User: What surface of the target does this binder cover?

Advisor: The target is a class II aldolase/adducin N-terminal domain-containing protein from the FCB group. The binder, a nanobody, covers a patch of helices, adjoining strands and loops. Both the structures and the effects of substitutions are computed, not measured.

User: These are the sequences, numbered sequentially rather than by an antibody scheme.

Target: MVIQKWTAKMKPMQRPEFIETLKELNHLYRKHGRVVWSRVHNELYGGHVIFMERDFPDIQTLDTDETHSLEPDIFETKVRLLESVVPGSVVVTHYHAVDMA

Starting binder: QVQLVETGGGLVQTGGSLRLSCKASGRILDAYDMGWFRQAPGKERDFVAKIIGFTGRITYADSVKGRFTISRDNASNMVYLLMNNLKPEDTAVYYCAAAKYARGDYTEPESYDYWGQGTQVTVSS

In silico complex, binder last:
């Protein structure tokens, strides 16, 4: 399993707008058959860091999901989401899940 | 809605290195999928590298893997192409491109909505 983790620093007072826009983005992702963002977390103490994750069975599925066709509603929603975060603060990392079972 | 300007081209000997820069203006760069293409004399525009705007996933053409590196600085709206171990067959005009919407696999020029004017890279023997 491959995990894509998206992390950013929130602009002041923008958390409610970010969450509302992310719910809209996930709605659009479902509409277009894309893997949605889940496990949305805020930093517990101190900073304004937020992160979200999505899971894929393998790297090929992730690559296919990211090459989706024309989706103007998704683009505009991503722009609105990005307006809630500090420019340059987005970090995306990819992990292989370790089987602990 | 976005304007792209490439810089950093020039003349370099075989085995040399160059770094191309693409300055984007307009909307937030990390919303756009960005690519580098090149066009040799008498040939069509060929895919070099791309970076997915929202997630930062990177893909290279097989001919440049291990030699070229695409990167970006979203704070300054810059996309870079570091080209190492250059060969005469890398001689081309290099174009920066941006896409609002995915169309196919992103390796076709038709998938990109905005283009820079290009910068010449010449690799001598």
């Amino acid at each position: 399993m491959v995990i894509q983790k998206w992390t950013a620093k929130m602009k002041p007072m923008q958390r409610p707008e970010f969450i509302e826009t992310l719910k809209e983005l996930n709605h659009l992702y479902r509409k277009h058959g894309r893997v949605v963002w889940s496990r949305v977390h805020n930093e517990l103490y101190g900073g304004h860091v937020i992160f979200m994750e999505r899971d894929f069975p393998d790297i090929q599925t992730l690559d296919t999901d990211e090459t989706h066709s024309l989706e103007p509603d998704i683009f505009e929603t991503k722009v609105r989401l990005l307006e809630s975060v500090v420019p340059g603060s987005v970090v995306v990392t990819h992990y292989h899940a370790v089987d602990m079972a | 809605q976005v304007q792209l300007v490439e810089t950093g081209g020039g003349l370099v000997q075989t085995g040399g290195s160059l770094r191309l820069s693409c300055k984007a203006s307009g909307r937030i760069l990390d919303a756009y999928d960005m690519g580098w293409f090149r066009q040799a004399p008498g040939k069509e525009r060929d895919f070099v590298a791309k970076i997915i705007g929202f997630t930062g996933r990177i893909t290279y053409a097989d001919s440049v893997k291990g030699r070229f590196t695409i990167s970006r600085d979203n704070a300054s709206n810059m996309v870079y192409l570091l080209m190492n171990n250059l060969k005469p067959e890398d001689t081309a005009v290099y174009y920066c491109a941006a896409a609002k919407y995915a169309r196919g696999d992103y390796t076709e020029p038709e998938s990109y909505d905005y283009w820079g004017q290009g910068t010449q890279v010449t690799v001598s023997s």

In your opinion, does the binder substitution Lys100 to Trp push affinity up or down?

Advisor: Far down, by prediction. Lys100, in CDR3, lies against the target's Phe75. The mutant has no reliable docked structure, so I can only infer that a rigid indole fits worse than a flexible chain.

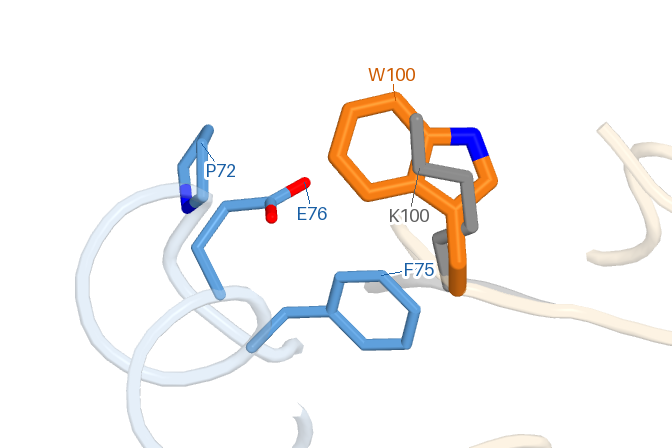
Lys100 to Trp near target Pro72, Phe75 and Glu76, with the old side chain gray, the new one orange and target residues blue. Each close-up shows one of several predicted models, with close polar atoms joined by dashes; the text counts only contacts that most of the models share.

User: Phe54 to Tyr would impair recognition of the target. True?

Advisor: True, predicted recognition suffers badly. Phe54, in CDR2, nestles among the target's Trp6, Leu25, Trp37, Met52, Lys78, Leu81 and Leu82, and its backbone hydrogen-bonds to Trp6. The mutant cannot be placed confidently; this greasy pocket may have no room or partner for a hydroxyl.

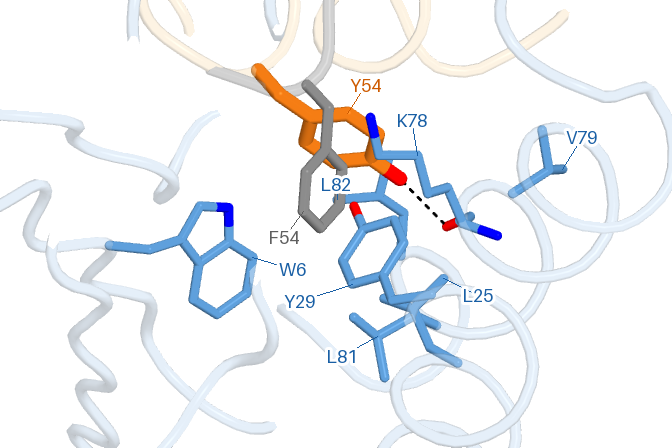
Phe54 to Tyr among target Trp6, Leu25, Tyr29, Lys78, Leu81 and Leu82.

User: Would Lys100 to Tyr tighten or loosen the grip?

Advisor: Loosen it greatly, in the model, again leaving no dependable pose. Neither aromatic replaces lysine against the target's Phe75, so its slender shape or its charge may matter.

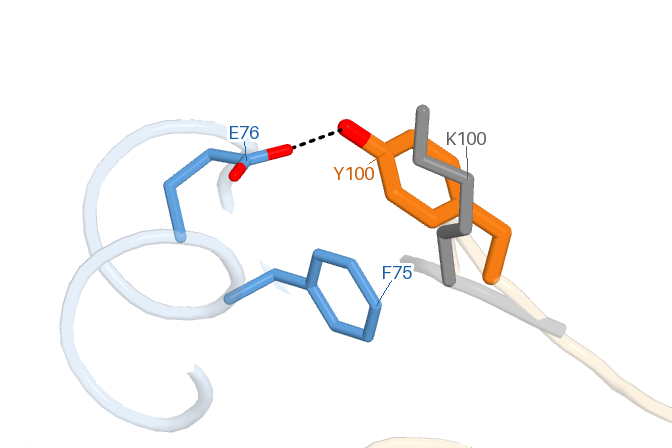
Lys100 to Tyr beside target Phe75 and Glu76.

User: Does Phe54 to Val improve or worsen binding?

Advisor: It is predicted to worsen it sharply, and the docking becomes uncertain. Valine is hydrophobic but probably too short to fill the pocket as the ring does.

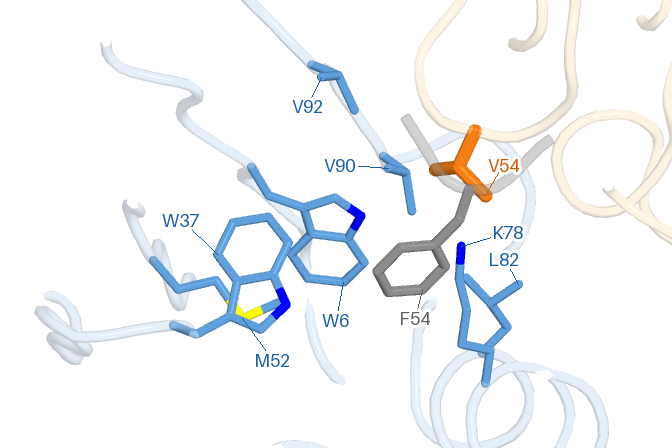
Phe54 to Val with target Trp6, Trp37, Met52, Lys78 and Leu82.

User: Would swapping the parent for the Ala31 to Gly mutant improve our hit?

Advisor: No, a large predicted setback, with no convincing complex. Ala31, in CDR1, rests on the target's Phe75. Glycine removes that methyl group and may make the loop floppier.

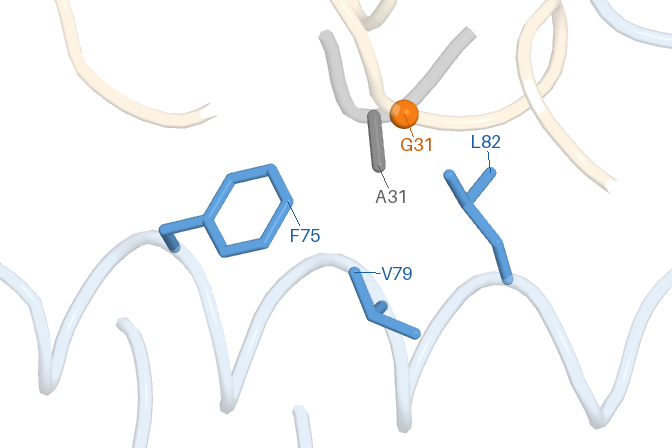
Ala31 to Gly near target Phe75, Val79 and Leu82.

User: What's the effect of Ile52 to Asn on binding?

Advisor: Negative, and strongly so in the prediction. Ile52, in CDR2, only grazes the target's Glu66, so contacts hardly explain why the mutant's pose is unreliable. Perhaps isoleucine supports the loop's shape.

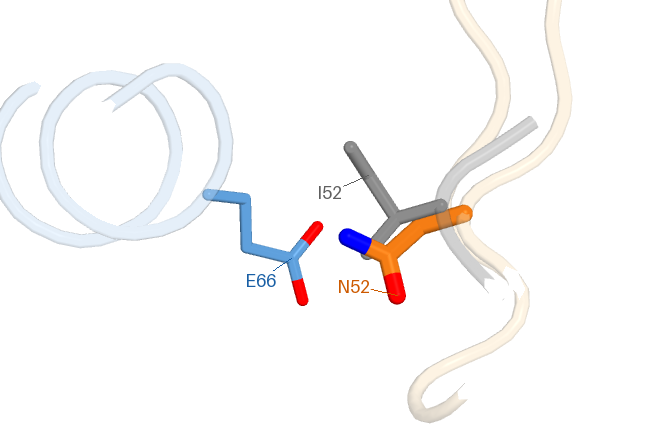
Ile52 to Asn beside target Glu66.

User: Do Phe54 to Tyr and Thr55 to Leu together push affinity up or down?

Advisor: Steeply down, as modelled, with no trustworthy pose. Thr55 touches the target's Gln4 and Trp37 and hydrogen-bonds to Glu66, which a leucine side chain cannot do. But Tyr54 is already damaging alone, so leucine's share is unknown.

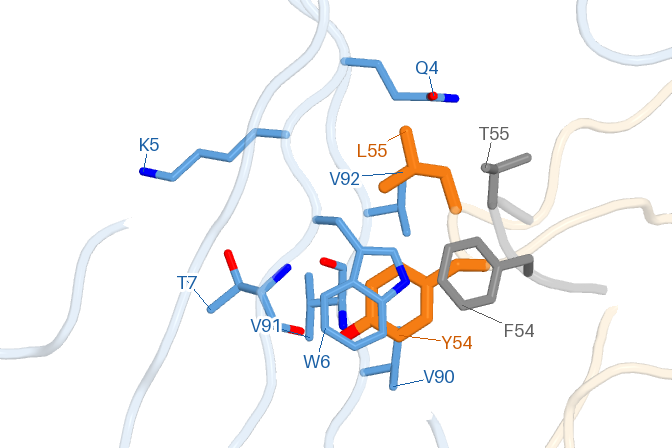
Phe54 to Tyr and Thr55 to Leu, laid onto the parent's pose, near target Gln4, Lys5, Trp6, Thr7 and Val92.

User: Arg57 to Tyr would impair recognition. True?

Advisor: Not true; predicted recognition improves. Arg57, in CDR2, forms salt bridges with the target's Asp63 and Glu66 and touches Leu62 and His94. Tyrosine gives up the salt bridges and His94, but lies against Leu62, Asp63 and Glu66 and hydrogen-bonds to Asp63. Despite its acids, this patch seems to suit a ring bearing a donor. This mutant becomes the parent.

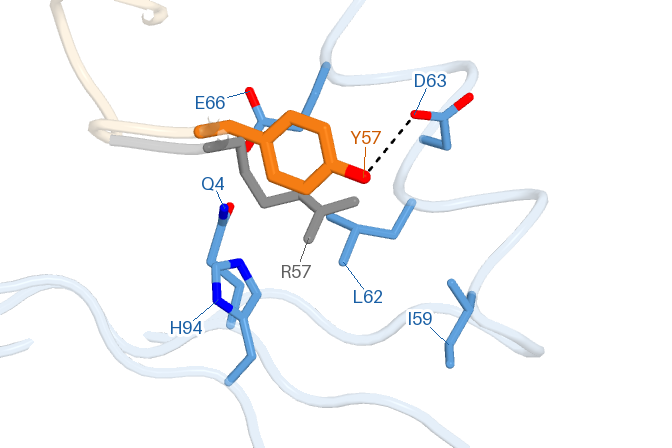
Arg57 to Tyr with target Leu62, Asp63, Glu66 and His94.

User: Would Tyr57 to Trp with Ser111 to Asp tighten or loosen the grip?

Advisor: Tighten it, the model says, and both carry forward. Trp57 keeps tyrosine's contacts, including the Asp63 hydrogen bond, and also reaches the target's Ile59 and His94. New hydrogen bonds join binder Thr59 to target Asp63, and binder Ala31's backbone to target Lys78. Position 111, in CDR3, makes no lasting contact either way, so the broader ring is the likelier cause, though it is not isolated.

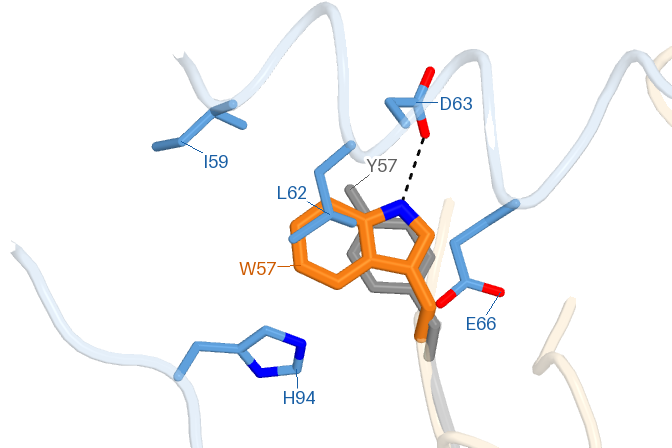
Tyr57 to Trp with target Ile59, Leu62, Asp63, Glu66 and His94.

User: Do Ala102 to Ser and Tyr106 to Leu improve or worsen binding?

Advisor: They worsen predicted binding, so the parent stays. In CDR3, Ser102 settles against the target's Leu70, which alanine only brushes, while Leu106 loses tyrosine's faint contact with target Thr67. Binder Arg27 also loses its salt bridge to Glu76, and Ala31 its bond to Lys78. Neither substitution can be blamed alone.

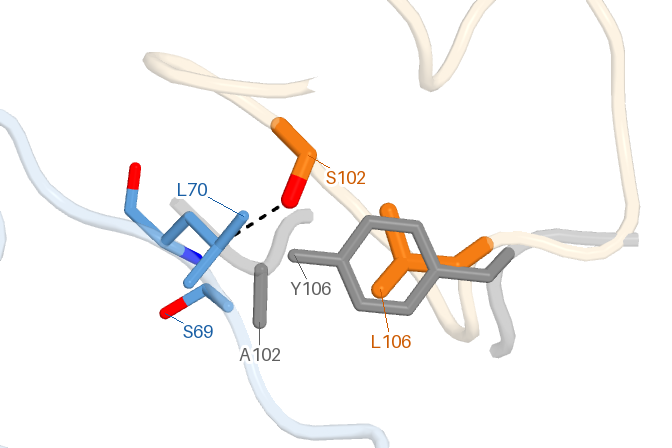
Ala102 to Ser and Tyr106 to Leu near target Ser69 and Leu70, with the old binder laid onto the new pose.

User: Would swapping the parent for a mutant with Leu29 to Ile, Asp33 to Asn and Ala102 to Ser improve our hit?

Advisor: Yes, a predicted improvement, and all three are kept. Ser102 makes a backbone-to-backbone hydrogen bond with the target's Leu70. In CDR1, neither Ile29 nor Asn33 holds a steady contact, though Asp33 skims target Lys78 in the parent. Binder Ile28 gains packing on Val79 and Tyr101 on Phe75, while Asp30's packing on Leu82 and the Glu76 and Lys78 bonds go. The loops may be seating differently, but no single substitution earns the credit.

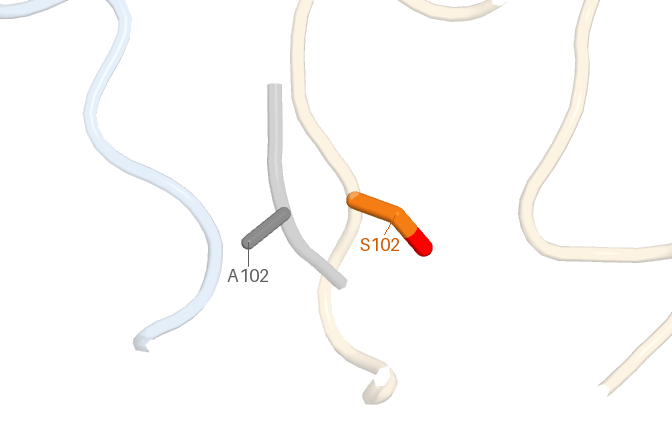
Ala102 to Ser, with the old binder laid onto the new pose and no target residue near enough to draw.

User: What do Ala31 to Phe and Tyr101 to Ser do to binding?

Advisor: Negative, by a wide computed margin. Phe31 extends from the target's Phe75 to Val79 and Leu82, but binder Ile28 loses those last two, and Arg27 loses the salt bridge it now makes with target Glu83. Tyr101 covers the target's Leu70, Pro72 and Phe75, whereas serine scarcely reaches Leu70. New contacts from binder Asn33 and Lys50 apparently cannot compensate.

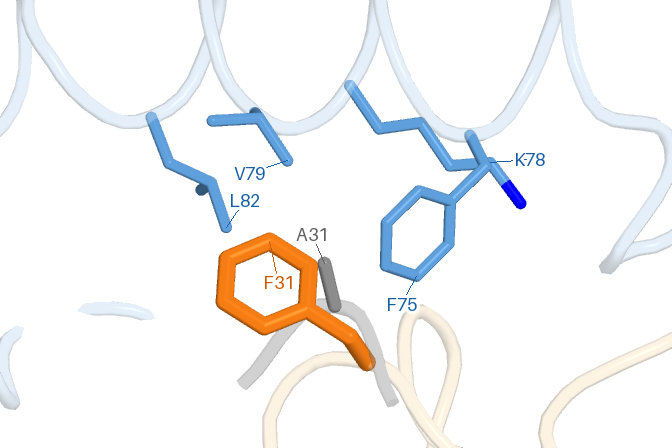
Ala31 to Phe with target Phe75, Lys78, Val79 and Leu82.

User: Do Arg27 to Asn, Thr55 to Val and Gly104 to Leu push affinity up or down?

Advisor: Far down, in the prediction, with no credible docking. Asn27 lacks the charge to pair with the target's Glu83, Val55 lacks the hydroxyl for Glu66, and Leu104 adds bulk where glycine skirts target Thr67 and Ser69. Any of them could be responsible.

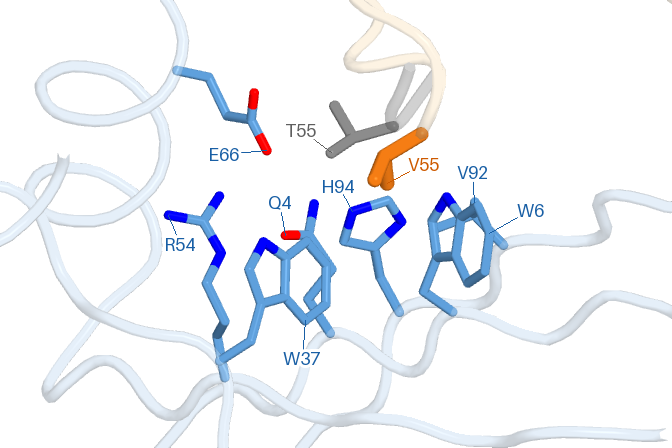
Thr55 to Val, laid onto the parent's pose, near target Gln4, Trp6, Trp37 and Glu66.

User: Tyr101 to Thr with Gly104 to Ser would impair recognition. True?

Advisor: True, recognition is expected to decline. Thr101 keeps the target's Pro72 but loses Leu70 and Phe75, and binder Arg103 also slips off Leu70. Ser104 touches the target as lightly as glycine does, so I suspect the missing ring.

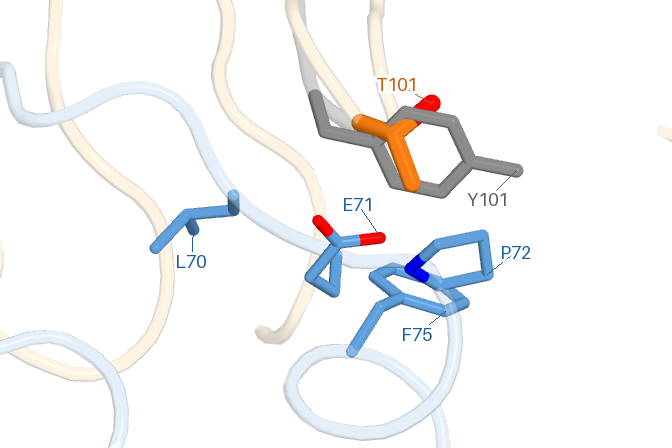
Tyr101 to Thr with target Leu70, Glu71, Pro72 and Phe75.

User: Would Tyr32 to Trp, Thr55 to Met and Lys100 to Phe tighten or loosen the grip?

Advisor: Loosen it severely, the prediction says, and the pose is unresolved. Tyr32, in CDR1, and Lys100 both lean on the target's Phe75, where bulkier replacements may crowd, and Met55 cannot supply threonine's bond to Glu66. This fits the earlier aromatics at position 100, but the effects are inseparable.

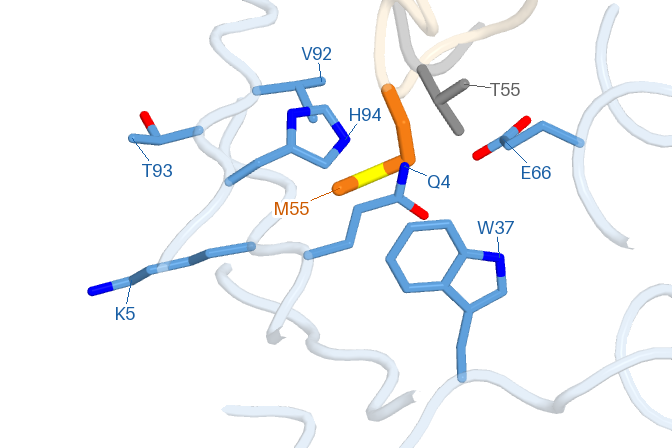
Thr55 to Met, laid onto the parent's pose, near target Gln4, Trp37, Glu66 and His94.

User: Do Asp30 to Thr and Phe54 to Trp improve or worsen binding?

Advisor: They worsen modelled binding considerably. Trp54 keeps the backbone bond to the target's Trp6 but loses Trp37 and Met52, suggesting that it sits less snugly. Thr30 packs against target Leu82 and Val90, where aspartate only brushes Leu82, yet binder Ile28 comes away from Val79, Leu82 and Glu83. New hydrogen bonds from binder Asn74 and Tyr106 evidently fall short.

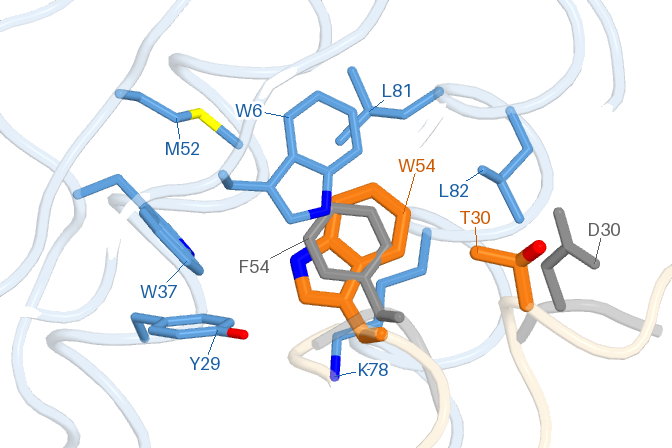
Phe54 to Trp and Asp30 to Thr, with target Trp6, Trp37, Met52, Lys78, Leu81 and Leu82.

User: Which design is best overall?

Advisor: The one carrying Leu29 to Ile, Asp33 to Asn, Arg57 to Trp, Ala102 to Ser and Ser111 to Asp. Its predicted binding is far better than the start's, with a confidently modelled interface.

Final binder: QVQLVETGGGLVQTGGSLRLSCKASGRIIDAYNMGWFRQAPGKERDFVAKIIGFTGWITYADSVKGRFTISRDNASNMVYLLMNNLKPEDTAVYYCAAAKYSRGDYTEPEDYDYWGQGTQVTVSS

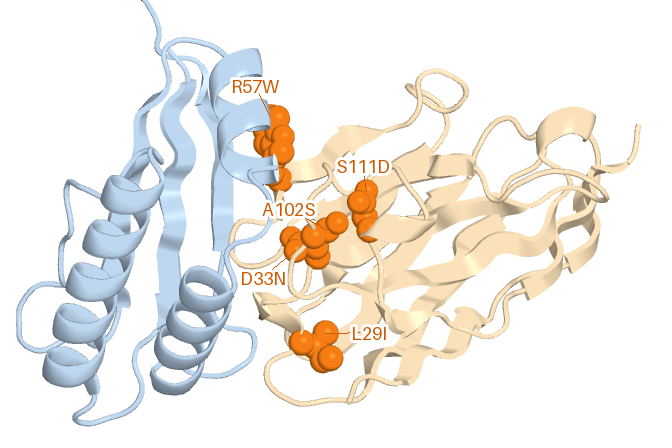
The final complex, with the target pale blue, the binder pale orange and side chains that differ from the start as orange spheres.

User: What does this target want from a binder?

Advisor: The predictions favor phenylalanine at binder position 54, filling the pocket lined by the target's Trp6, Trp37, Met52 and Leu82. At 57 they favor an aromatic that can donate a hydrogen bond to target Asp63, with tryptophan in the best design. Around the target's Phe75 they favor small Ala31, flexible Lys100 and Tyr32, with Tyr101's ring extending to Pro72 and Leu70. On less direct evidence, they favor Thr55's hydroxyl for target Glu66, Ile28 against Val79 and Leu82, and Arg27 paired with an acid.

They argue against smaller, larger or more polar residues at 54, aromatics at 100, glycine at 31, asparagine at 52 and, less certainly, small residues at 101.